# Shaping an antibody Fv against an archaeal RelE/ParE toxin

The target is an archaeal RelE/ParE family toxin from a type II toxin-antitoxin system: MTFTVTLASQPRKFIKKLSEPNLARVFKKLDALSSNPLPKGAKIVEGRREKTYRVRAGDIRILYTVFWEEKVVLISIIDRRPTAYR

The starting binder is an antibody Fv with these heavy and light variable domains: VH: QVQLVQSGAEVKKPGSSVKVSCKASGGTFSKHAISWVRQAPGQGLEWMGGIFPANGVTNYAQKFQGRVTITADESTSTAYMELSSLRSEDTAVYYCARAELSILEGLDIWGQGTMVTVSS VL: DIQMTQSPSTLSASVGDRVTITCRASRDIDFEVAWYQQKPGKAPKLLIYLDDRLQSGVPSRFSGSGSGTEFTLTISSLQPDDFATYYCQQIYDYLLLTFGGGTKVEIK

In silico complex, binder last:
Amino acid sequence: MTFTVTLASQPRKFIKKLSEPNLARVFKKLDALSSNPLPKGAKIVEGRREKTYRVRAGDIRILYTVFWEEKVVLISIIDRRPTAYR
Amino acid sequence: QVQLVQSGAEVKKPGSSVKVSCKASGGTFSKHAISWVRQAPGQGLEWMGGIFPANGVTNYAQKFQGRVTITADESTSTAYMELSSLRSEDTAVYYCARAELSILEGLDIWGQGTMVTVSS
Amino acid sequence: DIQMTQSPSTLSASVGDRVTITCRASRDIDFEVAWYQQKPGKAPKLLIYLDDRLQSGVPSRFSGSGSGTEFTLTISSLQPDDFATYYCQQIYDYLLLTFGGGTKVEIK
């Protein structure tokens, strides 16, 4: 089962500013979601109206919703965790 | 390695239809968007339409709406483009091309092209 | 439809020249432009995506820049292999992609 991965406006703008290694890491993770939108390590994000999951690519987190009937994974947020005091 | 291999050249009469195939090998077919792009002799690239094989959603350029049909067969990793009511102006090389996961990465792999000649 | 207007349509240059090709979108498309190189009898080759990112294997003499409605492809020092036709493409409306009209770079 394969899903179409679609990016909302914020993720599109965020990836523009990534270094090439981080861009490749994010794209690899999105490819994995296309094949399995609920991978090991995916976690539910509480307090969202639509059921929202989170995965990580290094210190970059990716928030998404799965539309099972449409076979779509909508990426709603991509951001970076603060790097201080890791 | 990922390759897109297209069917061979065709000579067609005006008013007929042509169906060009595009077979993907060396990668996962259903993860990519497939586009069809044509180029008349001495002219530029013209996007005709595309398909998302995972869910079968198609989109067509307005110029070709009603004459073009794009399909995909996941079991054979093959996309098809059929253009009907052919005219001499449809003489062109027809390319299939793919984008990774999302079209944000551009069309990174192209087929070799299929020459379609429409003449009486 | 988003129209992409490319200029110039033809450009004569010598090896070593700095070459700049311009593409203008009919509306704000942020940075969502790709650039392609095509040689006679060959399929197009992706050079640049997301305005300024080089595709793997593309020489660093190629660069892209721009935002909003105006985008440029620059070849910093033209090489013999670079005589070709170049196309921009908007990817902003990913349901209705459009190409620029092309720029043929010819030997002077």

Numbering runs sequentially along each chain and follows no antibody scheme. The light chain meets a basic, helical patch of the target, formed by Arg12, Lys13 and Lys16, and reaches on to Glu20 and Leu23. The heavy chain covers the target's helical Phe27, Leu30 and Asp31, along with Thr4 in a strand and Thr2 near the amino terminus.

All structures and effects on binding here are computed, and none has been measured.

## 1. Light I29D

Light Ile29, in CDR-L1, makes no lasting contact with the target. Aspartate here is predicted to stabilize the complex, and the mutant becomes the working design. Asp29 also stays off the target, but light Asp30 gains a hydrogen bond to target Ser9, and light Phe31 a backbone hydrogen bond with Lys16, while some other contacts lapse. The benefit is probably indirect, through the way the loop sits.

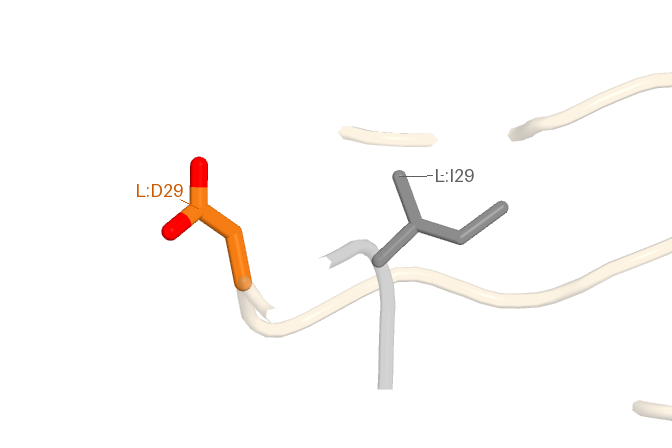
Light I29D has no target residue near enough to draw; in the close-ups, the old side chain is gray, the new one orange and the target blue. Throughout, dashed lines are the polar contacts of just the one model drawn; the text follows the consensus of the predictions, so the two can differ.

## 2. Heavy L104P

In the working design, heavy Leu104 of CDR-H3 rests against target Leu7. The proline mutant is a poorer predicted binder and is dropped. Pro104 has no steady partner, and heavy Ile103 replaces heavy Glu105 against target Phe27. Proline's constrained backbone may distort the loop.

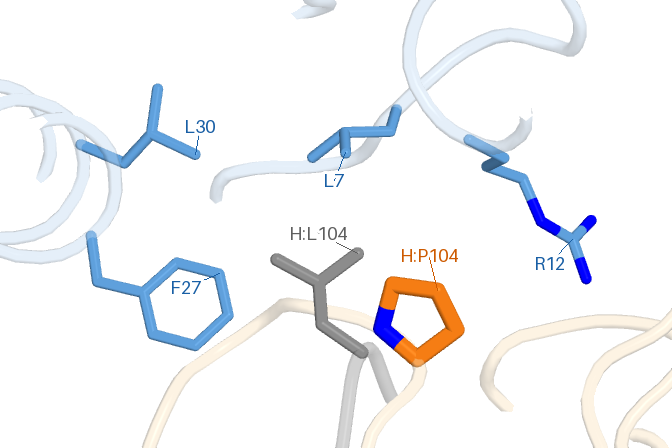
Heavy L104P with target Leu7, Arg12, Phe27 and Leu30.

## 3. Heavy L101I/L104I

Heavy Leu101 touches target Phe27 and Asp31, and heavy Leu104 touches Leu7. Changing both to isoleucine is predicted to be tolerated without gain, so the leucines stay. Ile101 shifts to target Thr4 and Ile104 to Arg12, apparently trading one set of contacts for a comparable one.

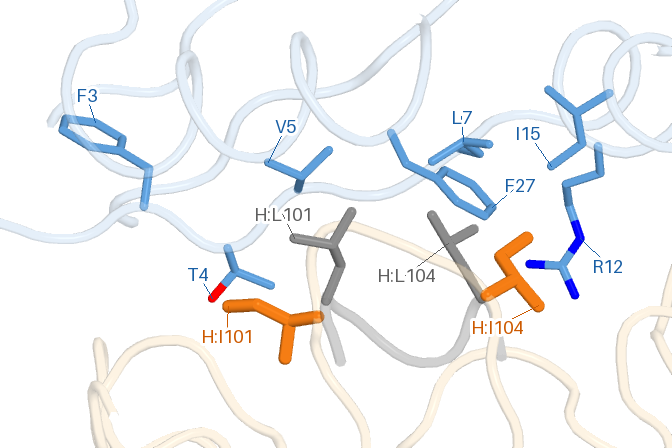
Heavy L101I/L104I with target residues including Thr4, Leu7, Arg12 and Phe27.

## 4. Light Y92L

Light Tyr92, in CDR-L3, makes a backbone hydrogen bond to target Arg12. Leucine leaves predicted binding about the same and is not adopted. The bond survives, as suits an interaction that does not use the side chain.

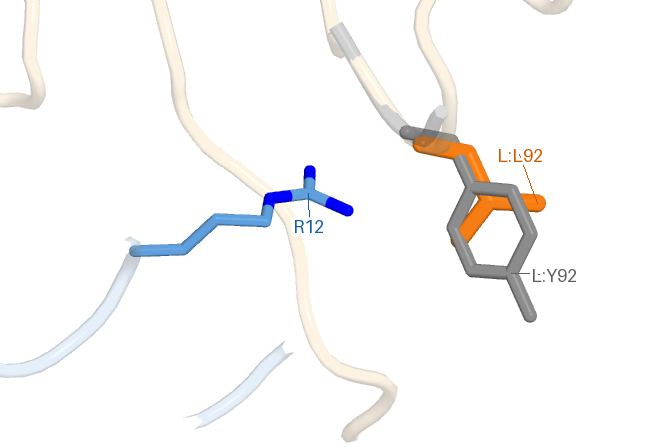
Light Y92L beside target Arg12.

## 5. Heavy L104W

Tryptophan replaces heavy Leu104, the neighbor of target Leu7. It is predicted to destabilize the complex severely, and leucine is retained. The mutant cannot be placed reliably on the target, so its contacts are unknown. A reasonable inference is that the site lacks room for an indole ring.

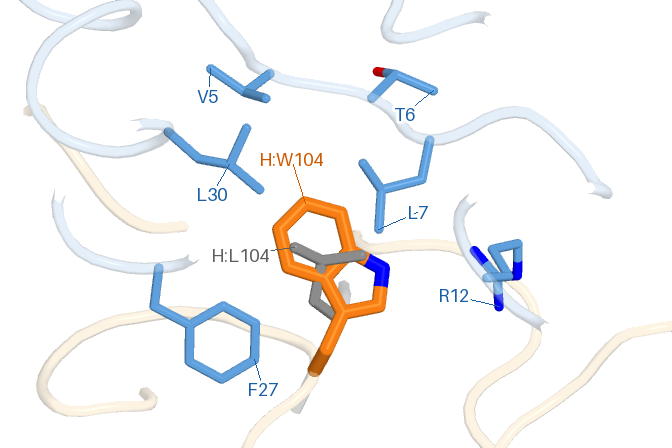
Heavy L104W with target Val5, Thr6, Leu7, Arg12, Phe27 and Leu30.

## 6. Light R53L

Light Arg53, in CDR-L2, hydrogen-bonds to the target backbone at Ile15, Lys16 and Leu18, forms a salt bridge with Glu20 and lies against Leu23. The leucine mutant is expected to be a far weaker binder and is discarded. No dependable binding mode emerges. Arginine seems to cap the carbonyls exposed at the end of a helix, and leucine has neither the hydrogen-bond donors nor the charge for that job.

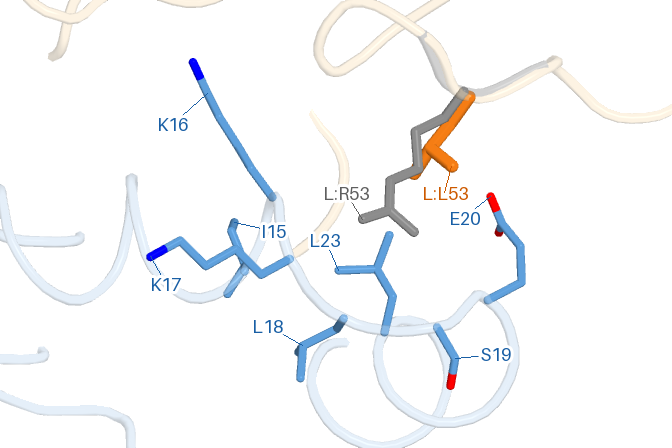
Light R53L, overlaid on the working design's pose, with target Ile15 through Glu20 and Leu23.

## 7. Heavy L104Y/light R53Y

Tyrosines replace heavy Leu104, next to target Leu7, and light Arg53, at the helix end. The pair is predicted to be very damaging and is not kept. The docking becomes uncertain. Extra bulk at heavy 104 and loss of the arginine have each been costly alone, so both may contribute.

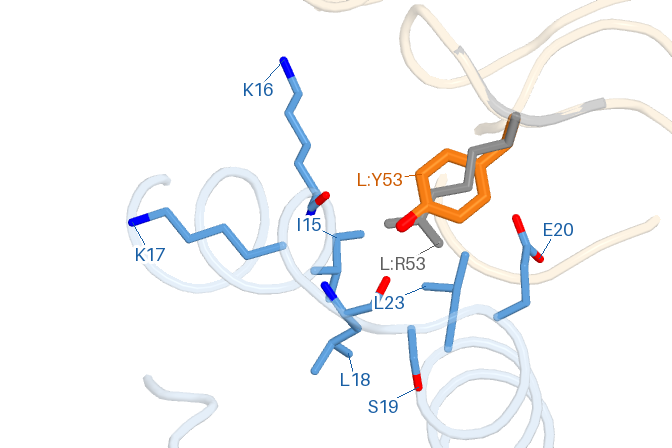
Light R53Y, superposed on the working design's pose, near target Lys16, Leu18, Glu20 and Leu23.

## 8. Heavy F52S/light R53M

Heavy Phe52 of CDR-H2, which covers target Thr4, becomes serine, while the helix-capping light Arg53 becomes methionine. These substitutions are expected to hurt greatly, and the working design stands. No trustworthy pose results. Methionine has much of arginine's reach but not its polar head, which could explain the loss; the serine's share cannot be separated.

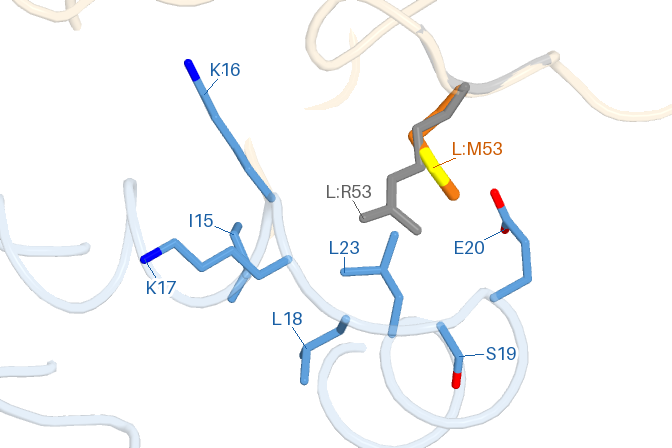
Light R53M, placed in the working design's pose, near target Ile15, Lys16, Glu20 and Leu23.

## 9. Heavy E105Y

Heavy Glu105, in CDR-H3, lies against target Phe27. Tyrosine is predicted to be advantageous and joins the working design. It keeps the Phe27 contact, while heavy Leu101 gains target Val5 and Leu30. An uncharged aromatic ring probably suits this nonpolar surface better than a carboxylate, which is costly to shield from water.

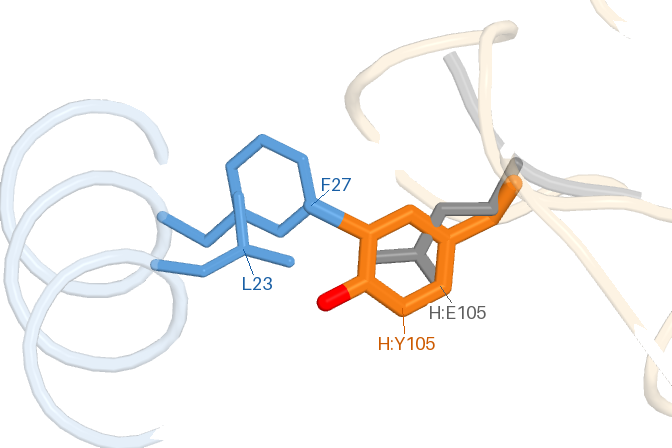
Heavy E105Y with target Leu23 and Phe27.

## 10. Heavy L104V/light D30G

Heavy Leu104 now leans on target Arg12, while light Asp30 hydrogen-bonds to Ser9 and pairs with Lys13. With valine and glycine in their places, the mutant is expected to be a stronger binder, and both are carried forward.

Val104 touches target Phe27 as well as Arg12. Gly30 gives up the aspartate's contacts, but light Phe31 settles against target Ser9 and Arg12. A more compact heavy 104 or a more flexible CDR-L1 could be responsible; neither is tested alone.

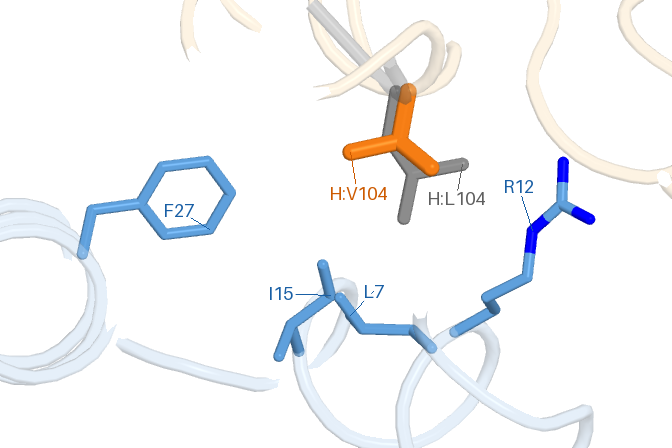
Heavy L104V with target Leu7, Arg12, Ile15 and Phe27.

## 11. Light L50M/R53K

Light Leu50, touching target Ile15 and Leu23, becomes methionine, and light Arg53 at the helix end becomes lysine. The result is a poorer predicted binder and is set aside. Met50 keeps its partners and adds target Lys16. Lys53 still bonds to the Lys16 backbone but loses the bonds to Ile15 and Leu18 and the Glu20 salt bridge. Positive charge alone seems not to replace the branched guanidinium group, though methionine may share the blame.

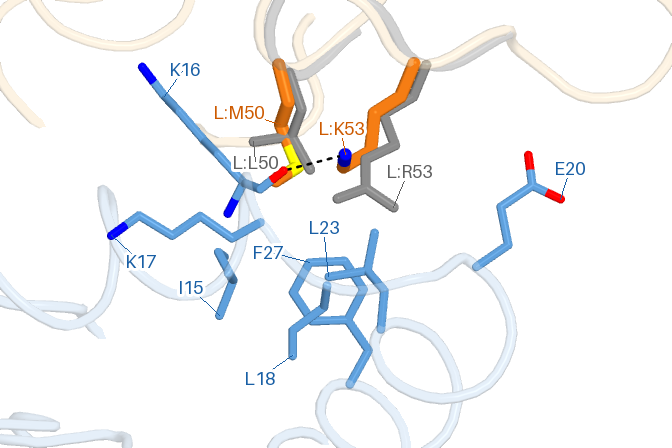
Light L50M/R53K with target residues including Ile15, Lys16, Leu18, Glu20 and Leu23.

## 12. Light R53E

Glutamate reverses the charge of light Arg53, the partner of target Glu20 and the nearby backbone. Strong destabilization of the complex is predicted, so arginine stays. The mutant has no well-defined placement. A carboxylate cannot donate hydrogen bonds to carbonyls and would presumably repel Glu20.

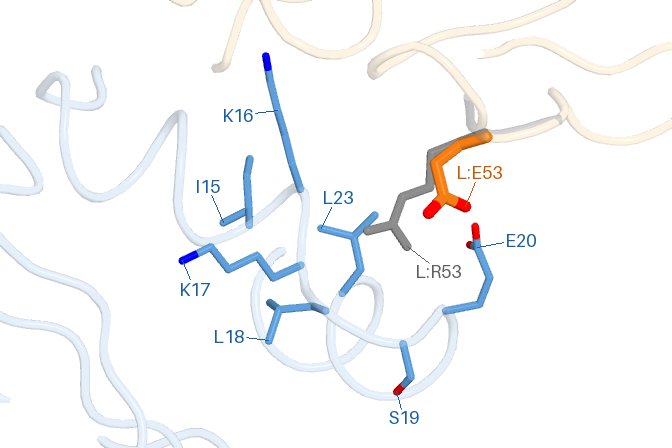
Light R53E, overlaid on the working design's pose, with target Ile15 through Glu20 and Leu23.

## 13. Light Y49L/I91W

Light Tyr49, a framework residue, grazes target Glu20 and Leu23, and light Ile91 in CDR-L3 just reaches Arg12. Substituting leucine and tryptophan is expected to hurt badly, and neither is kept. Leu49 falls out of contact, while Trp91 presses on Arg12. Heavy Ile103 gains target Val5 and Leu7, but heavy Tyr105 loses Phe27 and light Phe31 loses Ser9. The indole may displace neighboring loops, or Tyr49 may have supported them.

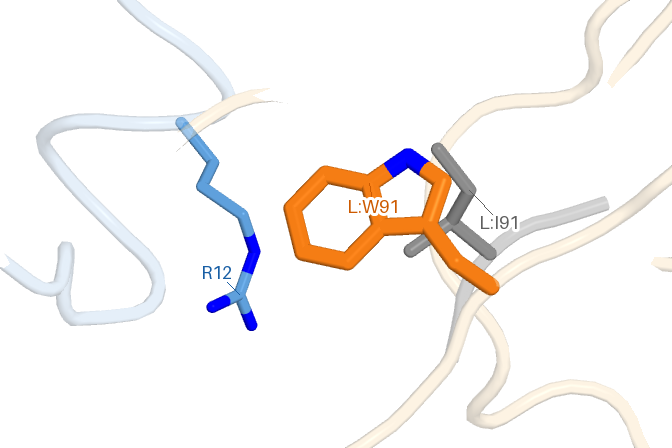
Light I91W beside target Arg12.

## 14. Heavy K31S

Heavy Lys31, in CDR-H1, forms a salt bridge with target Asp31, hydrogen-bonds to Ser35 and touches Thr2 and Ser34. Serine is predicted to be tolerated, with no advantage, and lysine remains. Ser31 only brushes target Thr2, Phe3 and Ser34. The lost polar contacts may be worth little because water competes for the same groups.

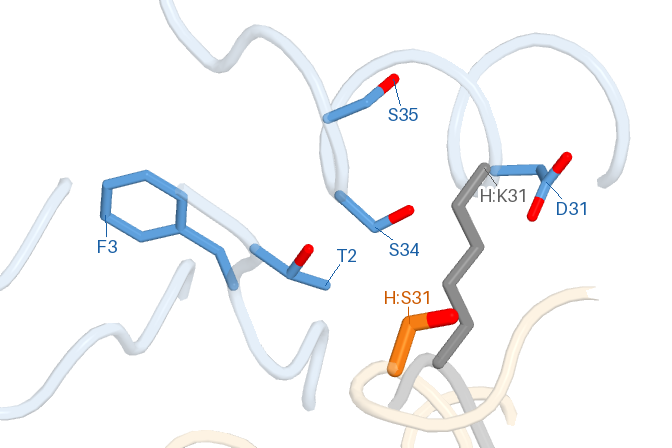
Heavy K31S with target Thr2, Phe3, Asp31, Ser34 and Ser35.

## 15. Heavy F52Y/Y105D

Heavy Phe52 sits on target Thr4 and Thr6, and heavy Tyr105 on Phe27. Changing them to tyrosine and aspartate is predicted to destabilize the complex, so the working design is unchanged. Tyr52 retains only Thr4, and Asp105 still meets Phe27. Returning a carboxylate to that ring is a likely cost, in line with mutant 9, although Tyr52 may also contribute.

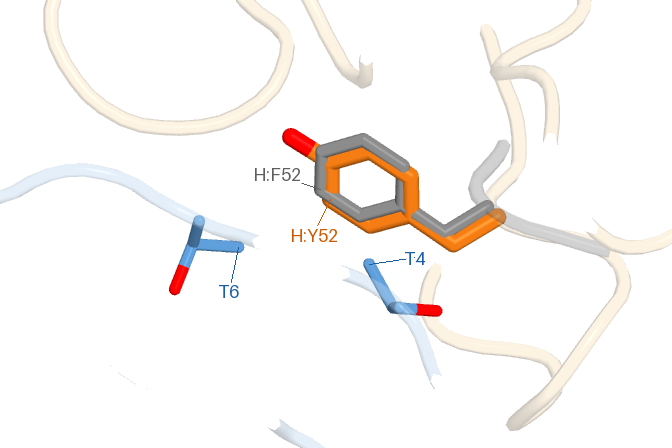
Heavy F52Y with target Thr4 and Thr6.

## 16. Light F31L/Y92N

Light Phe31 lies across target Ser9 and Arg12, while light Tyr92 now only skims Arg12. The mutant bearing leucine and asparagine is a much poorer predicted binder and is rejected. Leu31 loses the ring's packing and makes a backbone hydrogen bond with target Lys16, which also gains a salt bridge to light Glu32. Asn92 stays marginal. Since light 92 accepted leucine earlier, suspicion falls on the loss of Phe31, but asparagine is not tested alone.

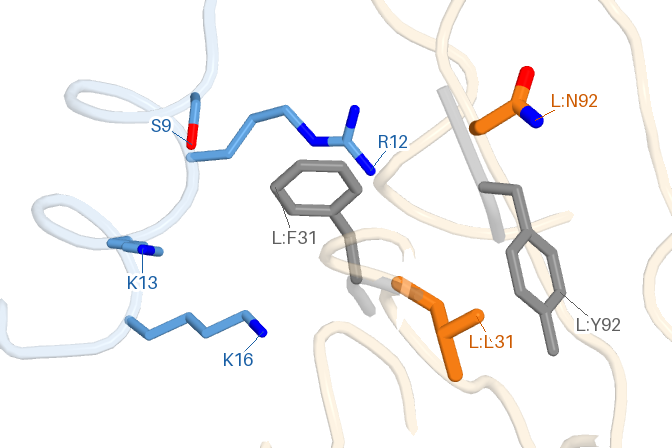
Light F31L/Y92N with target Ser9, Arg12, Lys13 and Lys16.

## 17. Light E32D/Y92E

Light Glu32 forms a salt bridge with target Arg12, which light Tyr92 grazes. Aspartate at 32 with glutamate at 92 is predicted to be damaging, and neither is adopted. Asp32 keeps the bridge and touches target Lys16, but Glu92 finds no steady partner. Light Phe31, Leu50 and Asp51 each lose some packing, and heavy Glu100 approaches the like-charged target Asp31. The shorter acid may pull the interface out of register, though its effect is not isolated.

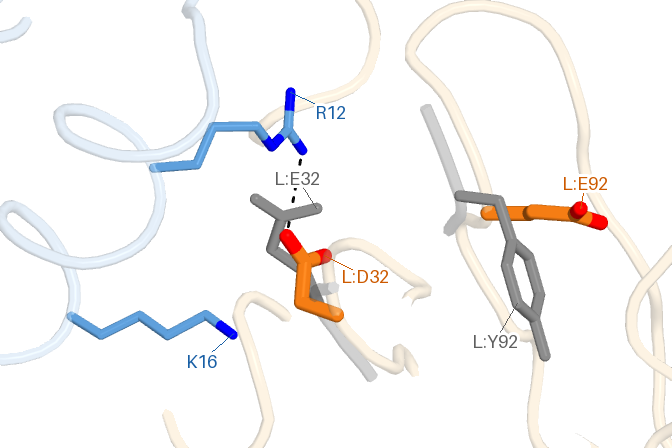
Light E32D/Y92E with target Arg12 and Lys16.

## 18. Heavy S30N/V104G

Heavy Ser30 touches target Thr2, and heavy Val104 touches Arg12 and Phe27. Asparagine and glycine together are expected to help, and both enter the working design.

Asn30 adds a hydrogen bond to Thr2. Gly104 scarcely reaches Phe27, but the CDR-H3 contacts reorganize: heavy Leu101 regains target Val5, heavy Ser102 meets Phe27, and heavy Tyr105 trades its Phe27 packing for a hydrogen bond to the Val5 backbone. Glycine may let the loop settle more closely, although the gain could come from either substitution.

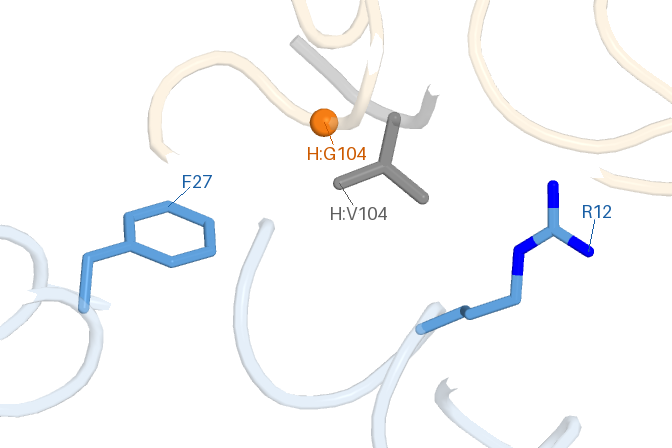
Heavy V104G with target Arg12 and Phe27.

## What the target wants from a binder

The best design carries heavy S30N/V104G/E105Y and light I29D/D30G, and is a far better predicted binder than the starting Fv: VH: QVQLVQSGAEVKKPGSSVKVSCKASGGTFNKHAISWVRQAPGQGLEWMGGIFPANGVTNYAQKFQGRVTITADESTSTAYMELSSLRSEDTAVYYCARAELSIGYGLDIWGQGTMVTVSS VL: DIQMTQSPSTLSASVGDRVTITCRASRDDGFEVAWYQQKPGKAPKLLIYLDDRLQSGVPSRFSGSGSGTEFTLTISSLQPDDFATYYCQQIYDYLLLTFGGGTKVEIK

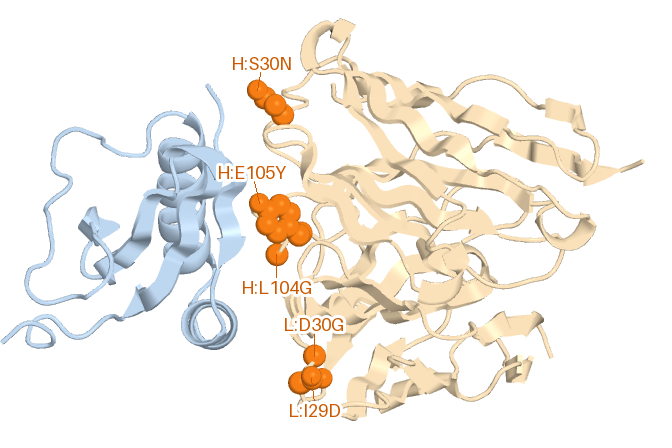
The final complex, with the target pale blue, the binder pale orange and the side chains that differ from the start as orange spheres.

On the light chain, the predictions most clearly favor arginine at 53, where it can bond to the backbone at the target's helix end and pair with Glu20. Every mutant lacking it fares worse, even the one with lysine. Light Glu32 and Asp51 supply acids for target Arg12 and Lys16, and an aromatic ring at light 31 appears valuable against Ser9, Arg12 and Lys13. Aspartate at light 29 is favored even without a target contact.

On the heavy chain, the predictions favor an uncharged CDR-H3 surface around target Val5, Phe27 and Leu30, with an aliphatic residue at 101 and tyrosine rather than an acid at 105. Heavy Phe52 covers target Thr4. A small residue at heavy 104, asparagine at heavy 30 and glycine at light 30 are supported only by paired substitutions. Heavy 31 accepts serine, and light 92 accepts leucine.

The predictions argue against proline or a large aromatic at heavy 104, a carboxylate facing target Phe27 and the light Y49L/I91W combination. Above all, they argue against giving up light Arg53.